# Side-chain substitutions in a minibinder against the ferric uptake regulation protein

The starting design was an 88-residue minibinder modelled against the ferric uptake regulation protein from Alphaproteobacteria.

Target sequence: MSSTRPTFPAPDHDHGRCAADALDHAERVCKMRAQNFTPIRRRVLQALLSSHRPLGAYELIDELATSMPRPAPITIYRALDFLIENGLVHRIESRNAYLACAHDHDAAAMVAFLICDGCGSVGEIPAAPVAQGLNAAARASGFAPKLSVVEITGTCAHCQKA

Starting binder sequence: GLFDVDDDDDDRDALYRLTYTGYERDEDNGVLTFGFSFFRPDGEALARVRVVVAASKPLPPSPPSERRRALRDLARSVAEFLSEVLPN

The two are predicted to dock like this:
Amino acid sequence: MSSTRPTFPAPDHDHGRCAADALDHAERVCKMRAQNFTPIRRRVLQALLSSHRPLGAYELIDELATSMPRPAPITIYRALDFLIENGLVHRIESRNAYLACAHDHDAAAMVAFLICDGCGSVGEIPAAPVAQGLNAAARASGFAPKLSVVEITGTCAHCQKA
Amino acid sequence: GLFDVDDDDDDRDALYRLTYTGYERDEDNGVLTFGFSFFRPDGEALARVRVVVAASKPLPPSPPSERRRALRDLARSVAEFLSEVLPN
């Protein structure tokens, strides 16, 4: 399933196969950077990979509490920061929520999230064509970009027919 | 071109229209967000777009004319991107 242009993922997308590949990728990334992929960091990533939609920090804590003692919020935020820094997790600013990266890509690469208002599904696609214009607009507005993302909220084809 | 930015809703072969809605600065989190709304030719809202930038340091802004040009170029890039990736 190497689709070059998924726009909005189907709600029944199989996250299990993606999860195994993504965890292997995370171990490789951490090894390459001499960083520790601790058990809590792994469990946070697993929880996000198993979700159909982005999770807020407290939703994530609730999910983890089903299979381990309830973690302190600071522990989870530190794990999320680590995962974001390594390009393994993306923060969805419009939802104040987090999503595991579905694709093996460079942490500096620009991505777009396609977010359905109807079902909450999120797709991720490369947004390289926007990168140069965004960089120029941010600099012209007095900002030096470090990380950029495009968030697109609309209604997926499935929800439009419902 | 095939896409209008902000103030032109007449495009003869009815591709999409993108309207720049402004930007927000979040000084506490160091985030700049550019907002757009994306419409079908008949005026029905299709999507809201937020282009979010995490920034490390403030810079002197460019003169207003250069800023406006940069925003128009960004909007054009976003509209072209959306035309290729959004479903009907």
């Amino acid at each position: 399933m190497s689709s070059t242009r998924p726009t909005f993922p189907a709600p029944d997308h199989d996250h299990g196969r993606c999860a195994a590949d993504a965890l292997d990728h995370a171990e490789r990334v951490c090894k390459m950077r001499a960083q520790n992929f601790t058990p809590i960091r792994r469990r946070v990533l697993q929880a996000l990979l198993s979700s159909h939609r982005p999770l807020g920090a407290y939703e994530l804590i609730d999910e983890l509490a089903t299979s381990m003692p309830r973690p302190a919020p600071i522990t989870i935020y530190r794990a999320l920061d680590f995962l974001i820094e390594n390009g393994l997790v993306h923060r969805i600013e419009s939802r104040n929520a987090y999503l595991a990266c579905a694709h093996d890509h460079d942490a500096a690469a620009m991505v777009a999230f396609l977010i359905c208002d109807g079902c909450g599904s999120v797709g991720e696609i490369p947004a390289a064509p926007v990168a140069q214009g965004l960089n120029a607009a941010a600099r012209a507005s007095g900002f030096a970009p470090k990380l950029s993302v495009v968030e697109i909220t609309g209604t997926c084809a499935h929800c439009q027919k419902a | 071109g095939l896409f209008d930015v902000d103030d032109d809703d007449d495009d003869r072969d009815a591709l999409y229209r993108l309207t720049y809605t402004g930007y927000e600065r979040d000084e506490d989190n160091g985030v700049l967000t550019f907002g757009f709304s994306f419409f079908r030719p008949d005026g029905e809202a299709l999507a809201r777009v937020r282009v979010v930038v995490a920034a490390s340091k403030p810079l002197p802004p460019s003169p207003p004319s250069e800023r406006r040009r940069a925003l128009r170029d960004l909007a054009r890039s976003v509209a072209e991107f959306l035309s290729e990736v959004l479903p009907n």

The binder's fourth strand paired with a target strand, forming backbone hydrogen bonds to target L147, V149, E151 and T153. Binder F34, V53 and L74 lay against the target helix bearing L134, while binder F81 sat among target A112, I125, V130 and I152.

All structures and outcomes were computed rather than measured, with changes in binding reflecting how a structure prediction model rated each interface. Each design was built on the current lead, initially the starting sequence. Substitutions always refer to the binder.

## 1. A47L and R67F

A47, on the pairing strand, grazed target I152 and T153, and helical R67 rested on target A140. The variant was predicted to engage the target far less strongly than the current lead and was discarded. No reliable pose emerged, so neither new side chain could be assessed, although added bulk beside the paired strands was one possible cause.

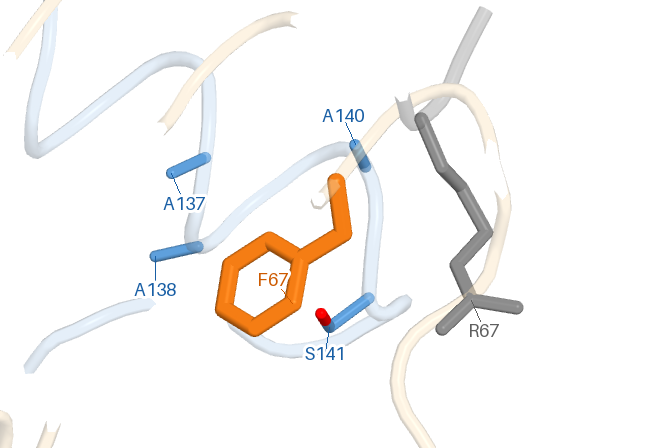
R67F near target A137, A138, A140 and S141, with the old side chain gray, the new one orange and target residues blue. Each close-up shows one of several predicted models, with close polar atoms joined by dashes; a bond that most other predictions lack is treated as absent in the text.

## 2. R40S and L86M

R40 had no persistent target contact, and L86 brushed target T7, F8 and I152. The computed verdict was probably no real difference in affinity, and the lead stood. S40 remained free, while M86 lay against target P6 and F8. Exchanging one flexible hydrophobic residue for another apparently mattered little at this margin.

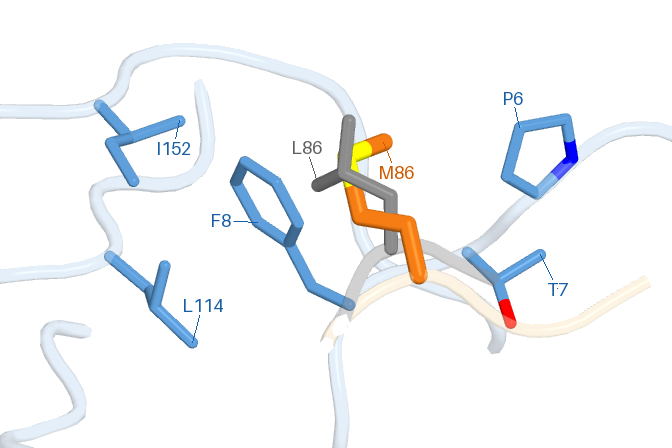
L86M with target P6, T7, F8, L114 and I152.

## 3. V49Y and S62E

V49 leaned on target I152, while S62 touched target A140 and shared a backbone hydrogen bond with it. With these substitutions, the modelled binder appeared to bind less tightly, and neither was kept. E62 preserved both interactions. Y49 additionally reached target V150, but binder V52 lost its packing against target V149, suggesting that the large ring may have disturbed the strand.

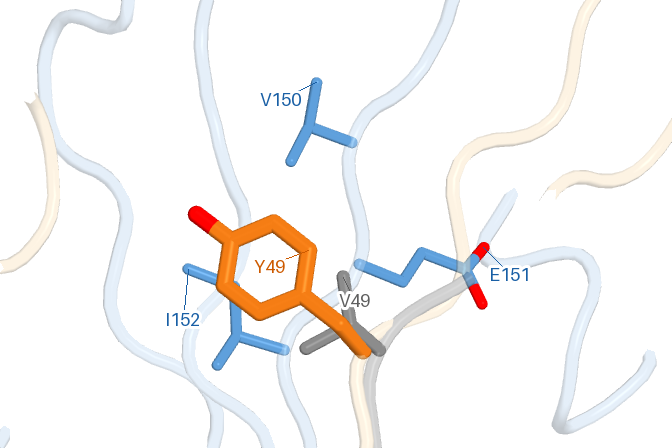
V49Y with target V150, E151 and I152.

## 4. R50V and L59V

R50 formed a backbone hydrogen bond with target E151. L59 formed one with target G142 and also lay across target R139, F143 and A144. Bearing both valines, the binder was predicted to bind with essentially unchanged strength, leaving the lead in place. V59 relinquished A144, but both hydrogen bonds survived, which probably explained the tolerance, since neither required a particular side chain.

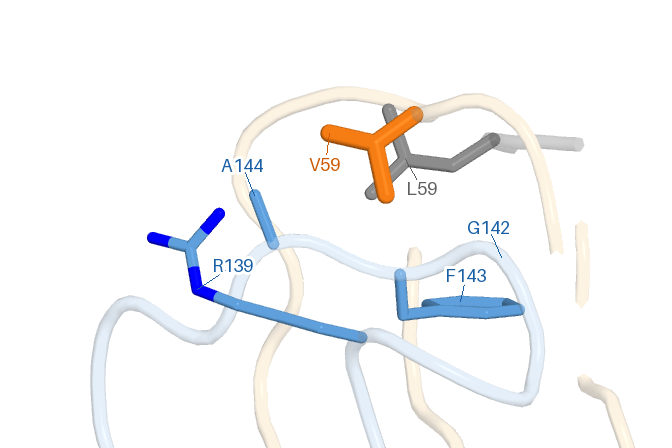
L59V with target R139, G142, F143 and A144.

## 5. L32I and V52M

L32 touched target F143, and V52 met target E93 and V149. When both were replaced, predicted binding stayed about level, and the lead was retained. I32 kept the aromatic contact, while M52 traded E93 for target E151 and remained paired with V149. These conservative exchanges seemed to redistribute packing without improving it.

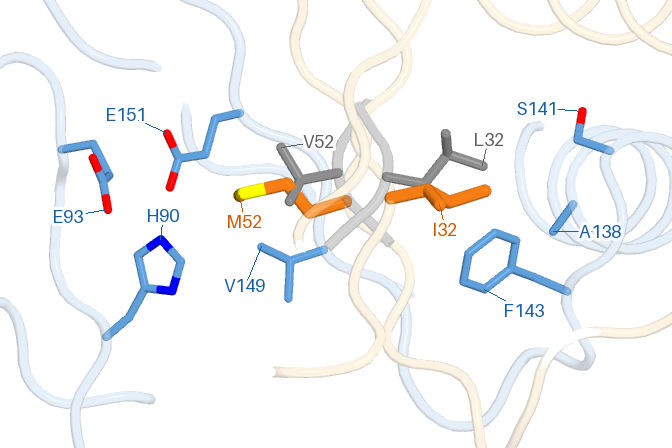
V52M and L32I with target E93, F143, V149 and E151.

## 6. V52I and P87L

V52 again started against target E93 and V149, and P87 rested on target T7. Here modelled binding improved, and the variant became the current lead. I52 retained both neighbours and added target E151, plausibly because isoleucine extends valine while keeping the branching that suits strands. L87 moved onto target P6, and binder R40 gained contacts with target R5 and the P6 backbone, although binder V49 lost target I152. Either substitution could have been responsible.

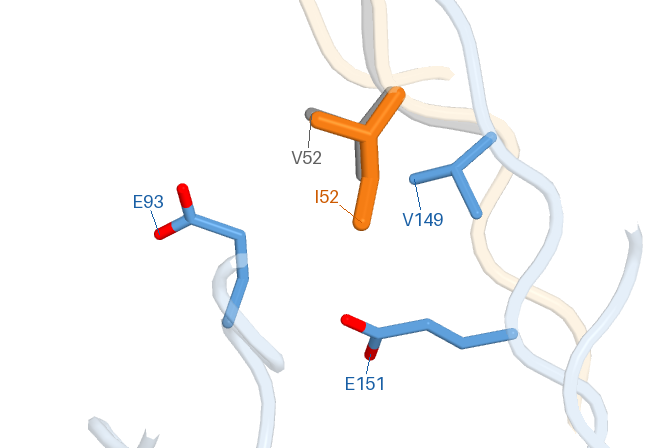
V52I with target E93, V149 and E151.

## 7. N29R and A54Y

Loop residue N29 had no lasting target contact, whereas A54 touched target L147 and bonded to the backbone of target K146 and L147. This variant was predicted to engage the target more strongly than the current lead, and replaced it. R29 formed a salt bridge with target E93, despite the like charge of nearby target R91. Y54 kept the alanine's interactions and added a hydrogen bond to E93. Pairing that carboxylate probably helped, though the two contributions were not separated.

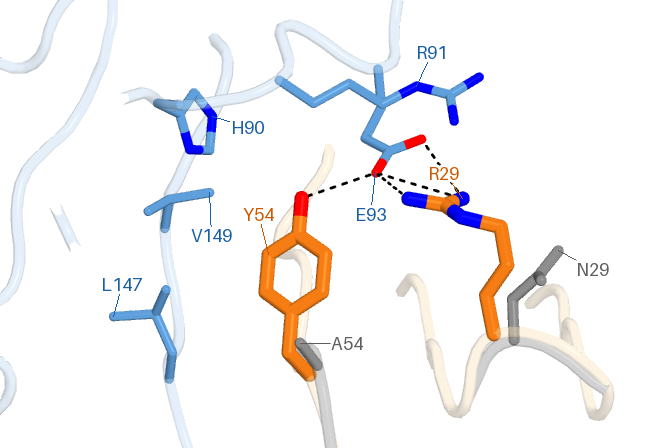
A54Y and N29R with target R91, E93, L147 and V149.

## 8. L46A and L82P

L46 covered target T7 and F8, and helical L82 met target I152. The prediction pointed to a probable loss in affinity, so both were rejected. A46 only skimmed target G154, P82 made no stable contact, and binder R40 released target R5 and P6. The loss of hydrophobic surface and proline's tendency to disrupt helices were both plausible causes.

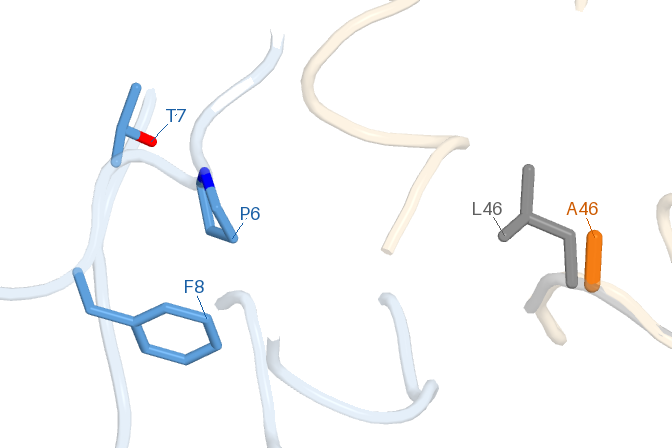
L46A with target P6, T7 and F8.

## 9. A47R and S77V

A47 now sat against target F8, and S77 against target V130. With this pair, the modelled binder appeared to bind far less tightly, and the lead stood. R47 lay on target I152 and G154 instead of F8, V77 scarcely reached target P129 and V130, and binder R40 again left the target's N-terminal loop. Both designs that enlarged A47 fared much worse, suggesting limited room there, although each carried a second substitution.

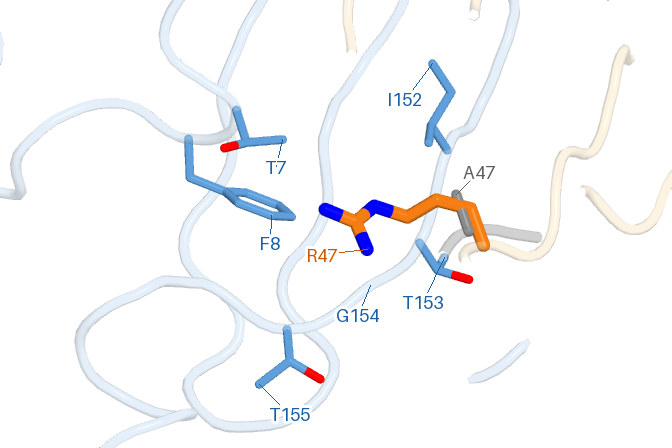
A47R with target T7, F8, I152, T153 and G154.

## 10. R29N and I52V

These reversions replaced R29, salt-bridged to target E93, and I52, which spanned target E93, V149 and E151. Bearing them, the binder was predicted to bind less strongly, so R29 and I52 stayed. N29 made no lasting contact and V52 lost E151, and a new salt bridge from binder R50 to E151 apparently did not compensate. Y54 and L87 were therefore insufficient to sustain the lead's predicted strength.

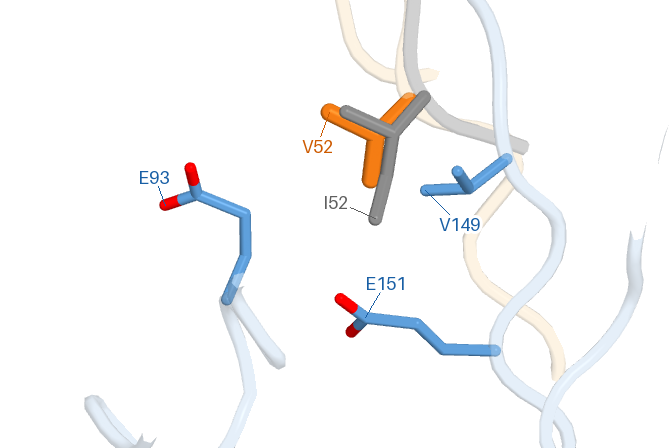
I52V with target E93, V149 and E151.

## 11. P60E and D73R

P60 lay just within reach of target R139 and G142, as D73 did of target G133. When these substitutions were made, computed binding stayed roughly put, and neither was adopted. E60 remained peripheral, forming no salt bridge with R139, and R73 had no consistent contact. Both charges were probably too far out to matter.

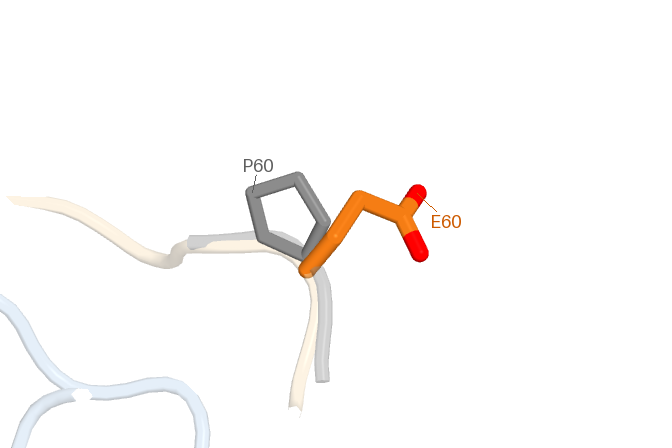
P60E, with no target residue close enough to be drawn.

## 12. I52V and L74D

I52 bridged target E93, V149 and E151, while L74 nestled against target G133, L134 and A137. Predicted binding became far worse, and the design was dropped. V52 kept its backbone bond but packed only against E93. D74 barely reached the target helix, binder F34 lost L134 and A137, and binder R25 lost target F143. Since I52V had accompanied a smaller decline in design 10, placing a carboxylate in this hydrophobic patch was the likelier main cause.

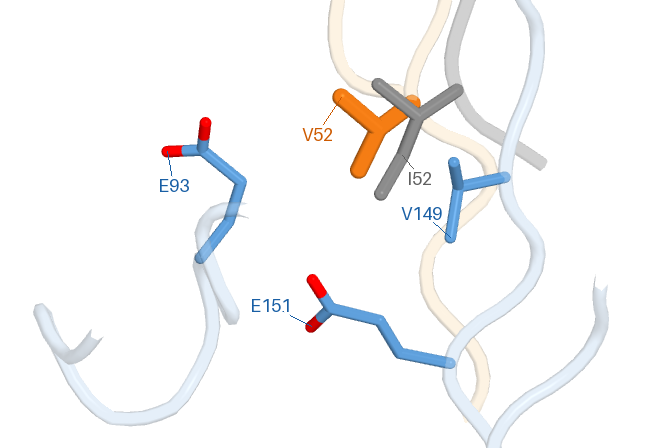
I52V with target E93, V149 and E151.

## 13. R40V and A55S

R40 touched target R5 and hydrogen-bonded to the backbone of target P6, and A55 rested on target F143. The variant was predicted to engage the target about as strongly as the current lead, which was retained. V40 packed against P6, while S55 kept F143 and bonded to the backbone of target A144. Binder S56 lost a hydrogen bond to that residue and binder E44 its salt bridge to R5, so gains and losses may have cancelled.

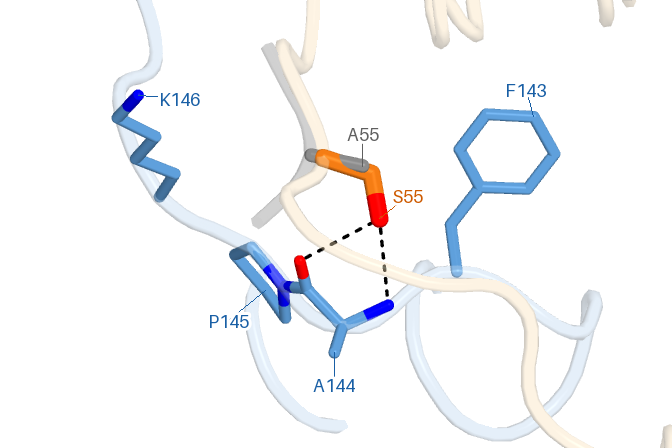
A55S with target F143, A144, P145 and K146.

## 14. K57G and L59N

K57 touched target A144 and shared a backbone hydrogen bond with it, while L59 spanned target R139 and G142 to A144. The computed result was probably no real change in affinity, and the lead stood. G57 lost its hold on A144, and N59 retained only G142, including the backbone bond. As in design 4, the leucine's packing seemed dispensable.

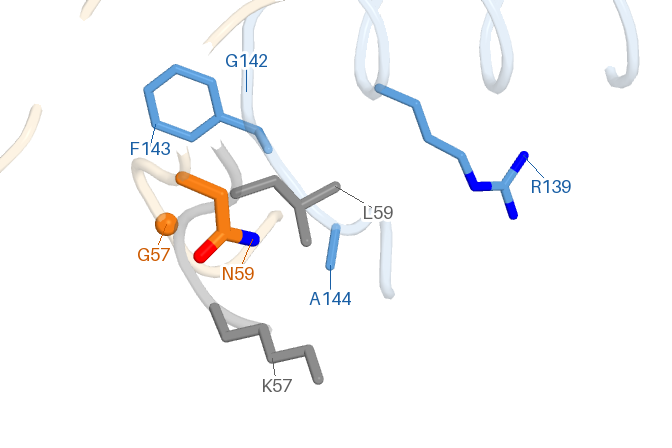
L59N and K57G with target R139, G142, F143 and A144.

## 15. G30T and F81M

G30 grazed target F143, and F81 was surrounded by target A112, I125, P126, A127, P129, V130 and I152. With these substitutions, the modelled binder appeared to bind far less tightly, and both were discarded. The pose shifted, with M81 meeting target G133 and L134 instead, T30 packing on F143, and binder R29 losing target E93. Methionine probably could not replace the broad, rigid ring, although crowding by T30 could also have contributed.

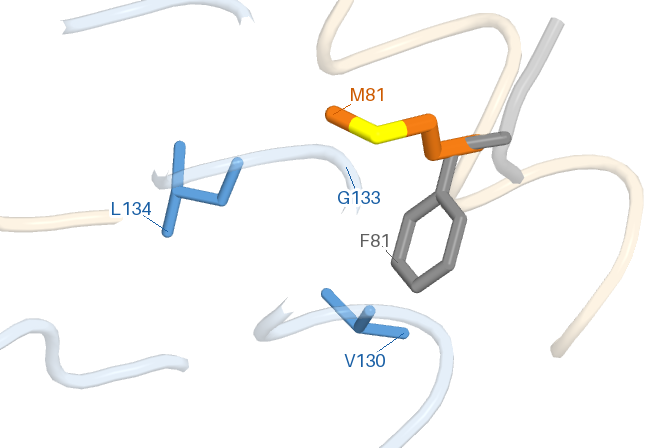
F81M with target V130, G133 and L134, the old binder laid onto the new pose.

## The final design and the preferences of the target

The best binder was design 7, carrying N29R, V52I, A54Y and P87L. It had a confidently modelled interface and was predicted to bind far better than the start.

Final binder sequence: GLFDVDDDDDDRDALYRLTYTGYERDEDRGVLTFGFSFFRPDGEALARVRVIVYASKPLPPSPPSERRRALRDLARSVAEFLSEVLLN

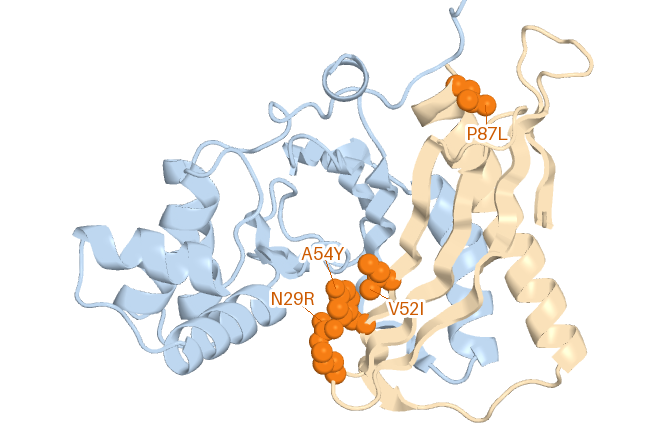
The final complex, with the target pale blue, the binder pale orange and side chains differing from the start as orange spheres.

Because substitutions came in pairs, individual preferences remained inferences. The predictions favored a binder strand paired along target L147 to T153, with small or compact residues at binder positions 47 and 49 and isoleucine at 52. They favored hydrogen-bond donors around target E93, supplied by binder R29 and Y54. They also favored hydrophobic packing, with binder F81 in the pocket around target I125 and V130, L74 against target L134, L82 against target I152, and L46 and L87 on the target's N-terminal loop.

Binder positions 40, 59, 60 and 73 tolerated changes of chemistry. The predictions argued against bulk at 47 or 49, an acidic residue at 74, proline at 82 and loss of the aromatic ring at 81.